Biochemist: The target is a sulfate transporter/antisigma-factor antagonist STAS protein from Pseudonocardia: MEEQPERVSSPSEWHSAEGEARAVWLRPGVVCVSLTGEIDLLNCDGMGRWLEGLPADTIQLDLTGVRFLAVCGARRLAHLRAELQARSGTLRVLPPREPVIRRVLEATGPFEIVEPVVDSSG

The starting design is an 80-residue minibinder: MSEEEIEEKVKELRKKVKEILKKYGNPDAKLSIRVRRKKGKRPFVYVIIENEEKGVIVTTKAPIDMIDDAIEDVEEFFSQ

In silico complex, binder last:
């Protein structure tokens, strides 16, 4: 089958059986990451490592597509926030839709919650 | 895996999580355990623990054959 007849320039992607992420650069040093699906004991470390590897000062993390977030995943996000702060960066979180996920983030945070991407990504 | 085996695993999980909740001062926390099966995949357990009065929320998800890891995750949360 054709290997790559047309190369589409795309952002970095992270994939697992139950969850996925896609990075889109808004401008130099600022990336918007859309996380979708479920984050569980099997994939939370992979998610954390991938996010920590992004060469960004600001990560705007869109959680609106997340259907389940295990606390181990929320802890990886808290670690990411701390790592970014250590290098004068920041983690900004677009609110998840599910109330349980919001509560998990509140319990593991604090996180900087921002408006949906349309309003804030200027 | 049979329904009976799944029920036994859920019973074990509920018992051990309730023991952890008592141990760490949360005997009245609301505990929800749900099992889901997707076609062609092993069953997964979803655990949600809530105690609004104390501001506690714990979530974990694991395959049914890894409930010991889920239990450890819960205990690690409460032990700090």
């Amino acid at each position: 089958m054709e290997e790559q007849p047309e190369r589409v320039s795309s952002p970095s992607e992270w994939h697992s059986a139950e969850g996925e992420a896609r990075a889109v650069w808004l401008r130099p040093g600022v990336v918007c990451v859309s996380l979708t699906g479920e984050i569980d004991l099997l994939n939370c470390d992979g998610m954390g490592r991938w996010l920590e590897g992004l060469p960004a000062d600001t990560i705007q993390l869109d959680l609106t597509g997340v259907r389940f977030l295990a606390v181990c995943g929320a802890r990886r996000l808290a670690h990411l926030r701390a790592e970014l702060q250590a290098r004068s960066g920041t983690l900004r979180v677009l609110p998840p839709r599910e109330p349980v996920i919001r509560r998990v983030l509140e319990a593991t945070g604090p996180f900087e919650i921002v408006e949906p991407v349309v309003d804030s990504s200027g | 895996m049979s329904e009976e085996e799944i029920e036994e695993k859920v019973k074990e999980l509920r018992k051990k999580v309730k023991e952890i909740l008592k141990k760490y001062g949360n005997p009245d926390a609301k505990l929800s355990i749900r099992v889901r099966r997707k076609k062609g995949k092993r069953p997964f357990v979803y655990v949600i623990i809530e105690n609004e009065e104390k501001g506690v929320i714990v979530t974990t998800k694991a395959p049914i054959d890894m409930i010991d890891d889920a239990i450890e995750d819960v205990e690690e949360f409460f032990s700090q």

Where do they meet?

Structural biologist: The target's loops present acidic E18, E38 and D40 alongside hydrophobic L41, L42 and F68, and its helices add V71, R75, V100, R103 and V104. The binder faces them mainly with strands 2 and 3 and helix 2. Every structure and binding effect here is computed, not measured.

Biochemist: What does the binder substitution T59S do to target engagement?

Structural biologist: It is predicted to weaken it greatly. T59, on strand 3, rests against target F68 and V104 and hydrogen-bonds to the backbone of L69 and V71. Serine keeps the hydroxyl but lacks the methyl group. That may cost packing, though this variant cannot be placed reliably on the target.

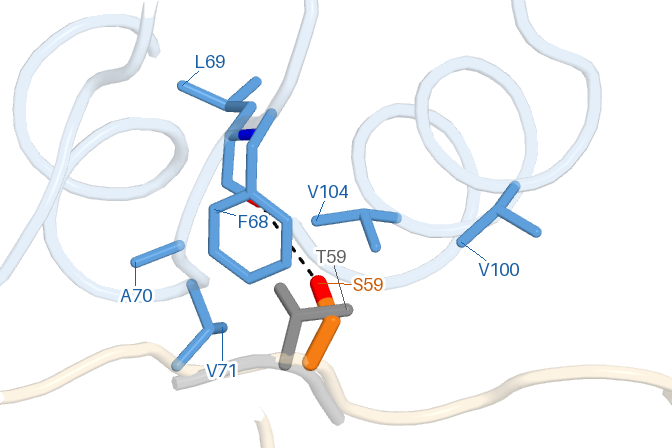
T59S, with the old side chain gray, the new one orange, and target residues including F68, V71 and V104 blue. These views use one predicted model apiece and draw its polar contacts as dashes; only those that persist from model to model count as bonds in the text.

Biochemist: Is D73V tolerated without loss of affinity?

Structural biologist: No, predicted affinity falls. D73, on helix 2, lies against target L41, whereas valine hardly reaches it. Being more hydrophobic apparently does not help when the contact fades.

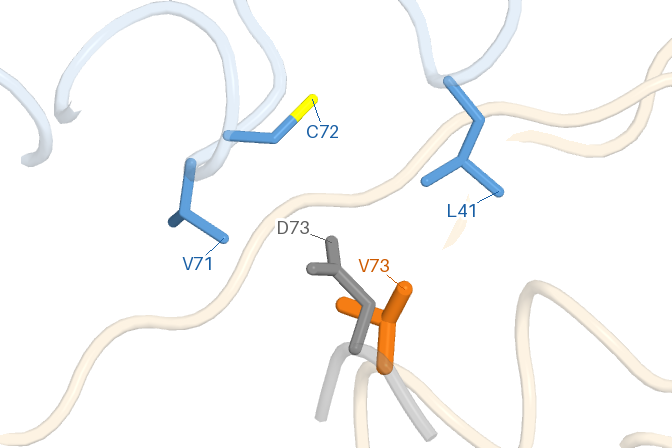
D73V with target L41, V71 and C72.

Biochemist: Does D69W reduce binding?

Structural biologist: Yes, computed binding drops. Binder D69, also on helix 2, only grazes target L41, while tryptophan packs against L41 and L42. The added contact doesn't explain the loss.

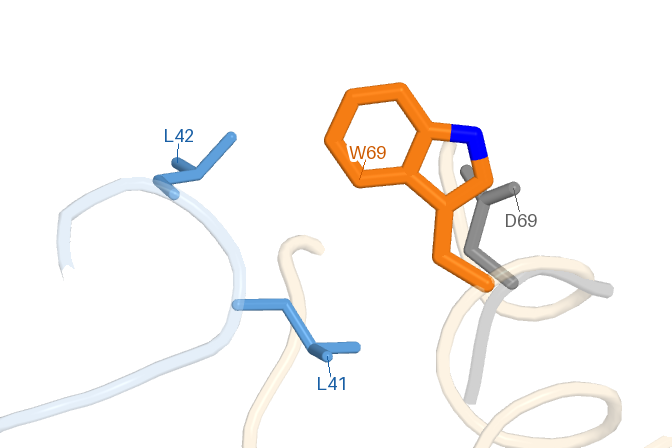
D69W with target L41 and L42.

Biochemist: Consider T59F. Does it raise, lower or preserve binding?

Structural biologist: It lowers predicted binding sharply. The ring touches target F68, V100 and V104, and the backbone pairing with V71 survives, but the hydroxyl's hydrogen bonds are gone. Binder K38 and E50 also lose their salt bridges to target E18 and R103, suggesting that the bulk shifts the interface.

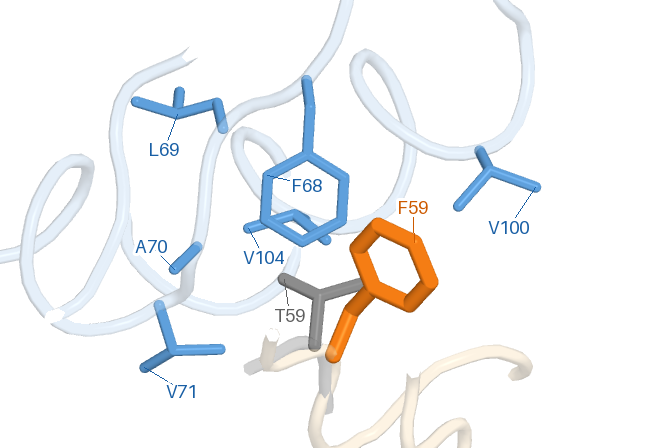
T59F with target F68, V71, V100 and V104.

Biochemist: Does K61A weaken the interaction?

Structural biologist: No, the modelled interaction tightens greatly. K61, on strand 3, forms salt bridges with target E18, E38 and D40. Alanine gives those up, stays against target F68 and gains a backbone hydrogen bond with L41, while binder R36 picks up target E38. The small side chain may let the strand settle closer. This becomes the running best.

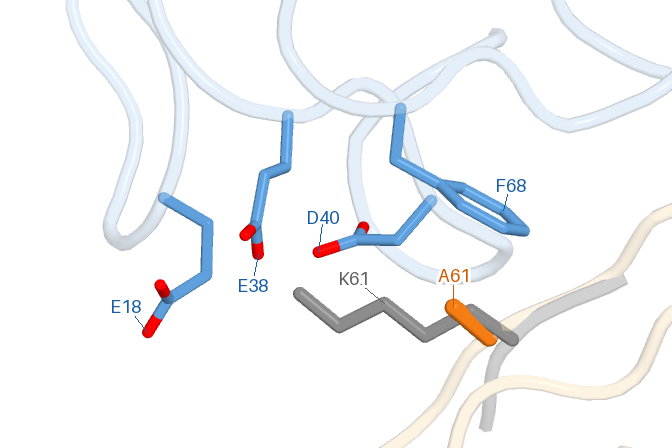
K61A with target E18, E38, D40 and F68.

Biochemist: On that background, does I57F strengthen binding?

Structural biologist: No, predicted binding stays about the same. Either side chain on strand 3 meets target V100, R103 and V104, so the ring finds no new partner. I57 stays.

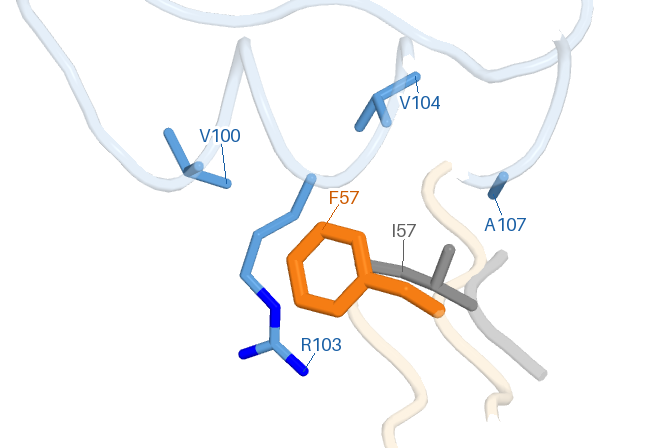
I57F with target V100, R103, V104 and A107.

Biochemist: What should I expect from T59S with K61A present?

Structural biologist: Much weaker predicted engagement. Serine keeps the contact with target F68, the bond to L69 and the backbone pairing with V71, but loses the V104 packing and the side-chain bond to V71. Binder D73 also comes off target L41. Threonine's methyl probably both fills space and orients the hydroxyl.

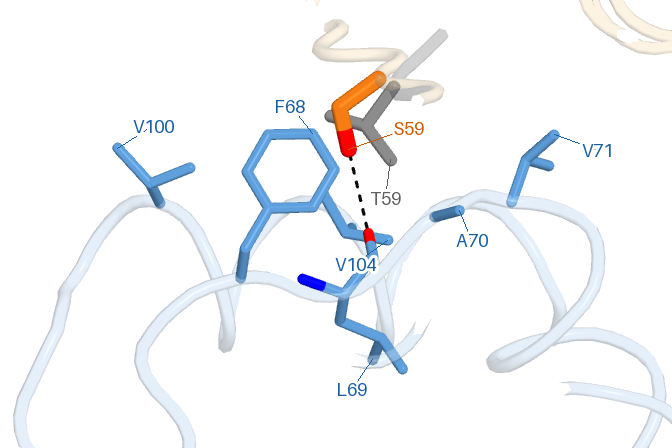
T59S with target F68, L69, V71 and V104.

Biochemist: Can the binder take A70P without losing affinity?

Structural biologist: No, a large loss is predicted. Binder A70 just brushes target L41, and the proline variant has no dependable bound structure. Proline lacks the backbone NH that a helix uses, so it may distort helix 2.

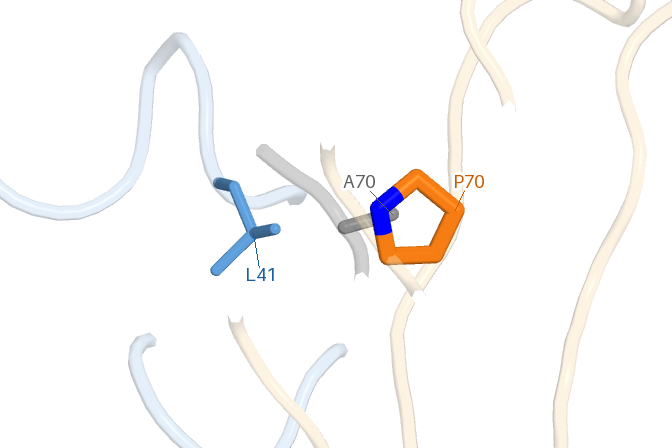
Binder A70P with target L41.

Biochemist: Does F44R reduce binding?

Structural biologist: No, computed binding increases. F44, on strand 2, holds a nonpolar ring against target E18 and D40. Arginine still lies along E18 and forms salt bridges with E18, E38 and D40. A polar side chain plausibly suits this acidic patch better. The running best is now F44R/K61A.

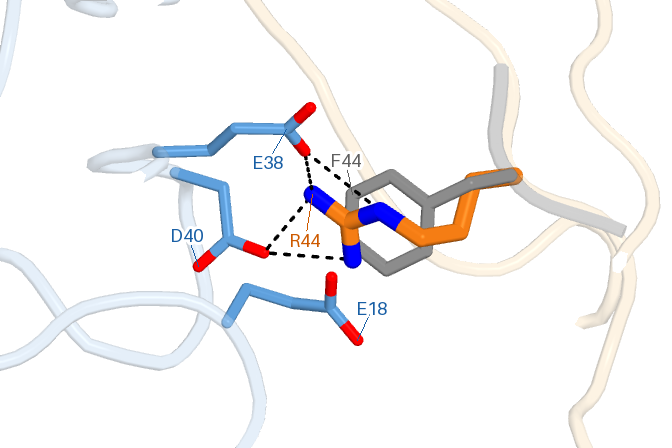
F44R with target E18, E38 and D40.

Biochemist: Take V47I. Does it raise, lower or preserve binding?

Structural biologist: It preserves predicted binding. Both residues on strand 2 only skim target F68, so the extra carbon adds little at the interface. Valine is kept.

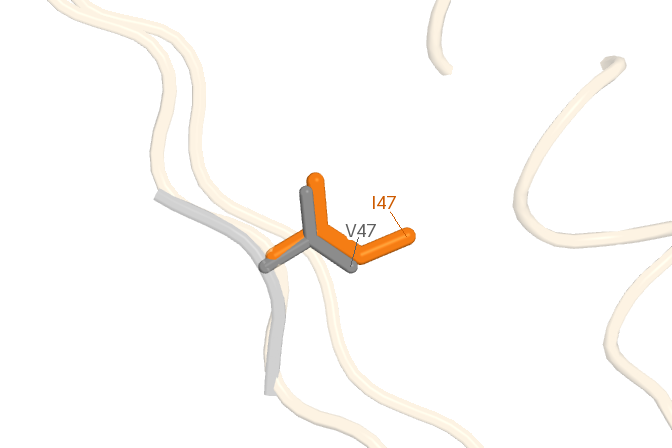
V47I in the binder, with no target residue near enough to draw.

Biochemist: Does A70S weaken the interaction?

Structural biologist: Yes, the modelled interaction weakens. Serine has the same marginal contact with target L41 as alanine, but binder D73 loses its packing there. Serine favors helices less than alanine does, so, like proline, it may unsettle helix 2.

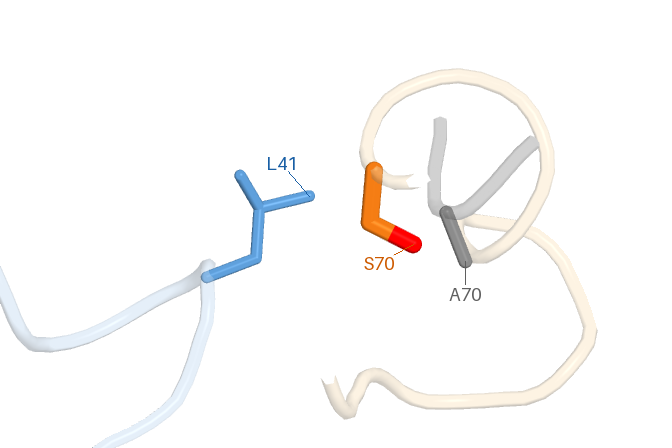
Binder A70S with target L41.

Biochemist: Does V58H strengthen binding?

Structural biologist: Yes, it strengthens predicted binding. In the running best, V58 on strand 3 scarcely reaches target V71. Histidine packs against it, presumably because the ring extends farther. This step is carried forward, giving F44R/V58H/K61A.

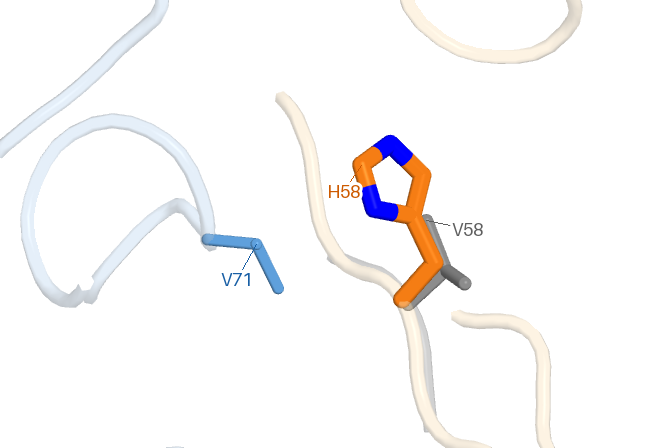
V58H with target V71.

Biochemist: What is the consequence of R36K for engagement?

Structural biologist: Essentially no change is predicted. R36, on strand 1, pairs with target E18 and E38 but sits near the positive R67. Lysine keeps the E38 bridge and leaves both E18 and R67, so lost attraction and relieved repulsion may cancel. R36 stays.

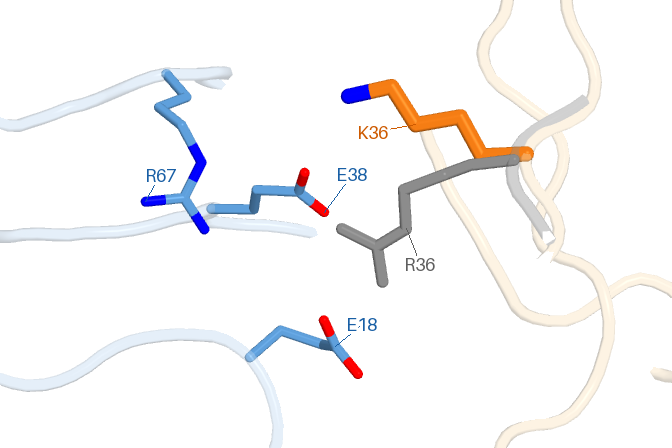
R36K with target E18, E38 and R67.

Biochemist: Is R44H tolerated without loss of affinity?

Structural biologist: Yes, with computed affinity about unchanged. Histidine stays against target E18 but drops arginine's salt bridges. Binder K41 gains a hydrogen bond to the backbone of target A17, and binder A61 meets target D40, which may compensate. Arginine is retained, though its bridges look dispensable.

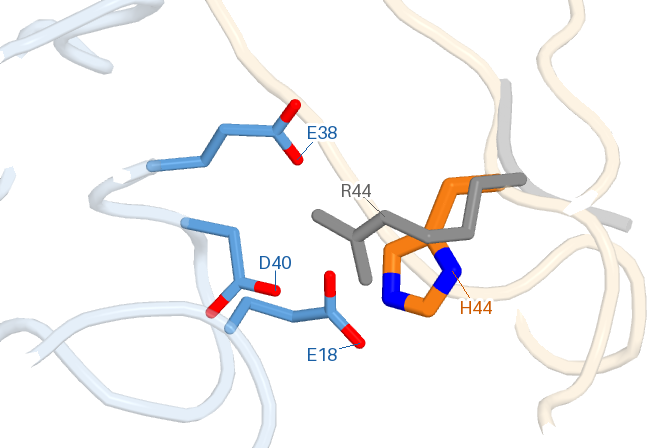
R44H with target E18, E38 and D40.

Biochemist: Does D69E reduce binding?

Structural biologist: No, predicted binding holds. Glutamate keeps the charge and the glancing contact with target L41. Given the tryptophan result, this position may prefer an acidic side chain to a bulky aromatic one. D69 stays.

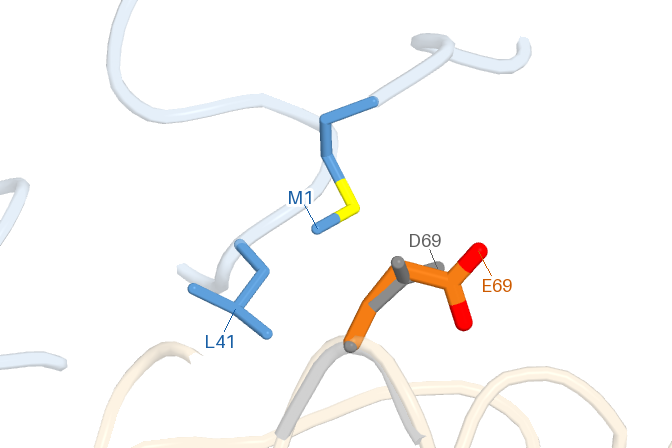
D69E with target M1 and L41.

Biochemist: Consider H58Y. Does binding rise, fall or hold?

Structural biologist: It is expected to hold. Tyrosine covers target V71 as histidine does, suggesting that either ring reaches far enough. A new contact between binder A62 and target L41 brings no evident benefit, and H58 remains.

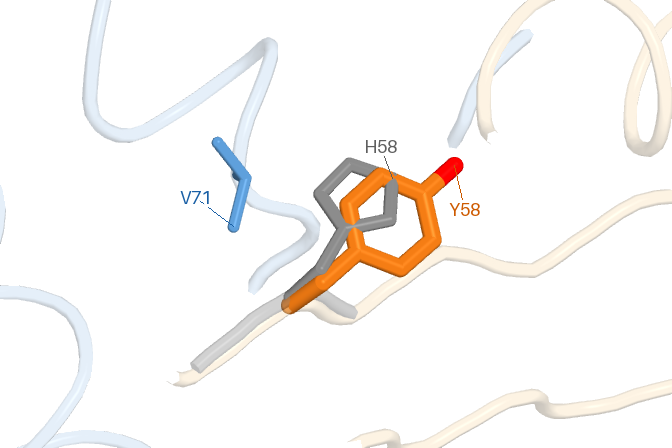
H58Y with target V71.

Biochemist: Does V47Y weaken the interaction?

Structural biologist: Yes, severely in the prediction. Tyrosine, like valine, hardly meets target F68. However, binder I48 loses its packing on F68, while binder T60 gains contact with target L41. Since isoleucine is tolerated at 47, the much larger ring may disturb the binder's own packing and displace the strand.

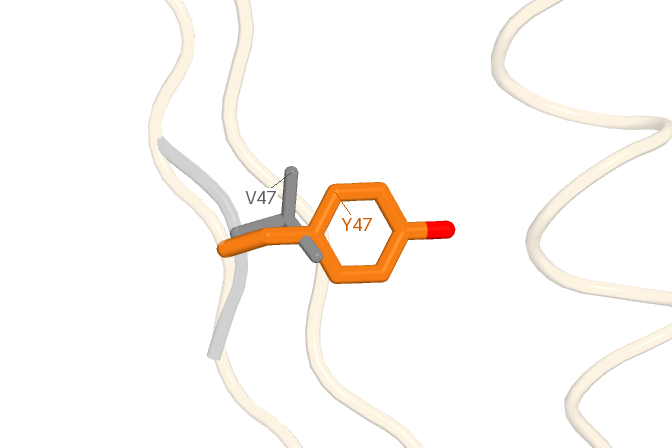
V47Y in the binder, with no target residue near enough to draw.

Biochemist: Does Y46F strengthen binding?

Structural biologist: No, computed binding stays about level. Removing the hydroxyl from this strand 2 residue removes a hydrogen bond to target E38, but the ring still rests on E38 and F68. Packing seems to be its main contribution. Y46 is kept.

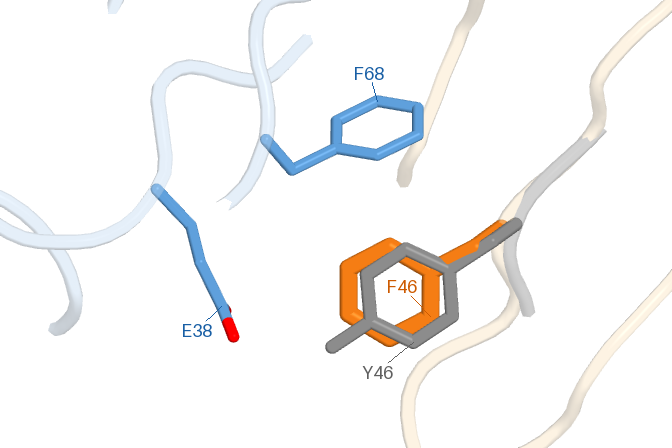
Y46F with target E38 and F68.

Biochemist: What does R44N mean for engagement?

Structural biologist: Little or no predicted change, so arginine stays. Asparagine touches target E18 without arginine's salt bridges, while binder K38 now pairs with E18 and binder A61 meets target D40. With histidine also matching arginine, the gain over phenylalanine probably reflects polarity more than positive charge.

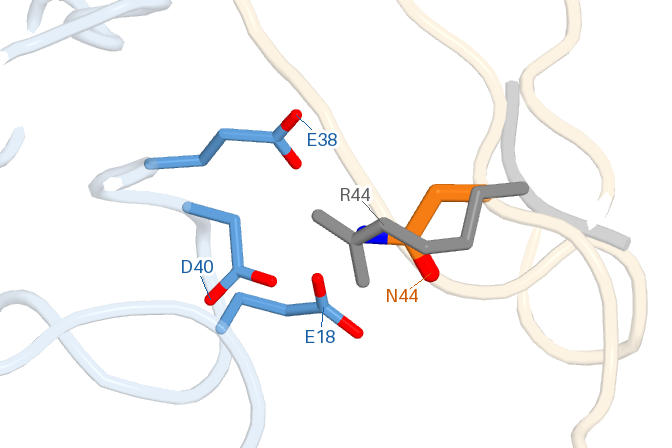
R44N with target E18, E38 and D40.

Biochemist: Which design is best overall?

Structural biologist: F44R/V58H/K61A, which has a confidently modelled interface and is predicted to bind far better than the start. Its sequence is: MSEEEIEEKVKELRKKVKEILKKYGNPDAKLSIRVRRKKGKRPRVYVIIENEEKGVIHTTAAPIDMIDDAIEDVEEFFSQ

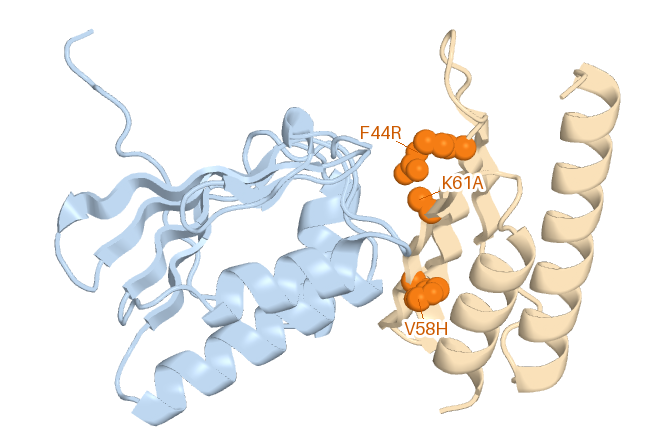
The whole final complex, with the target pale blue, the binder pale orange and the side chains of F44R/V58H/K61A as orange spheres.

Biochemist: So what does this target want from a binder?

Structural biologist: The predictions favor a strand 3 that hydrogen-bonds to the target's backbone. That means threonine at binder position 59, bonding to target L69 and V71 while packing against F68 and V104, and a small alanine at 61, whose backbone pairs with target L41. A histidine or tyrosine ring at 58 reaches target V71.

Around that strand, they favor a polar residue at 44 facing the acidic patch, and accept either tested aromatic at 46 against target F68 and isoleucine or phenylalanine at 57 against target R103 and V104. On helix 2, they favor an acidic residue at 69, alanine at 70 and aspartate at 73, all near target L41.

They disfavor serine or phenylalanine at 59, lysine at 61, phenylalanine at 44, tryptophan at 69 and valine at 73. They also disfavor tyrosine at 47 and proline or serine at 70, positions that hardly contact the target but probably hold the binding surface in shape.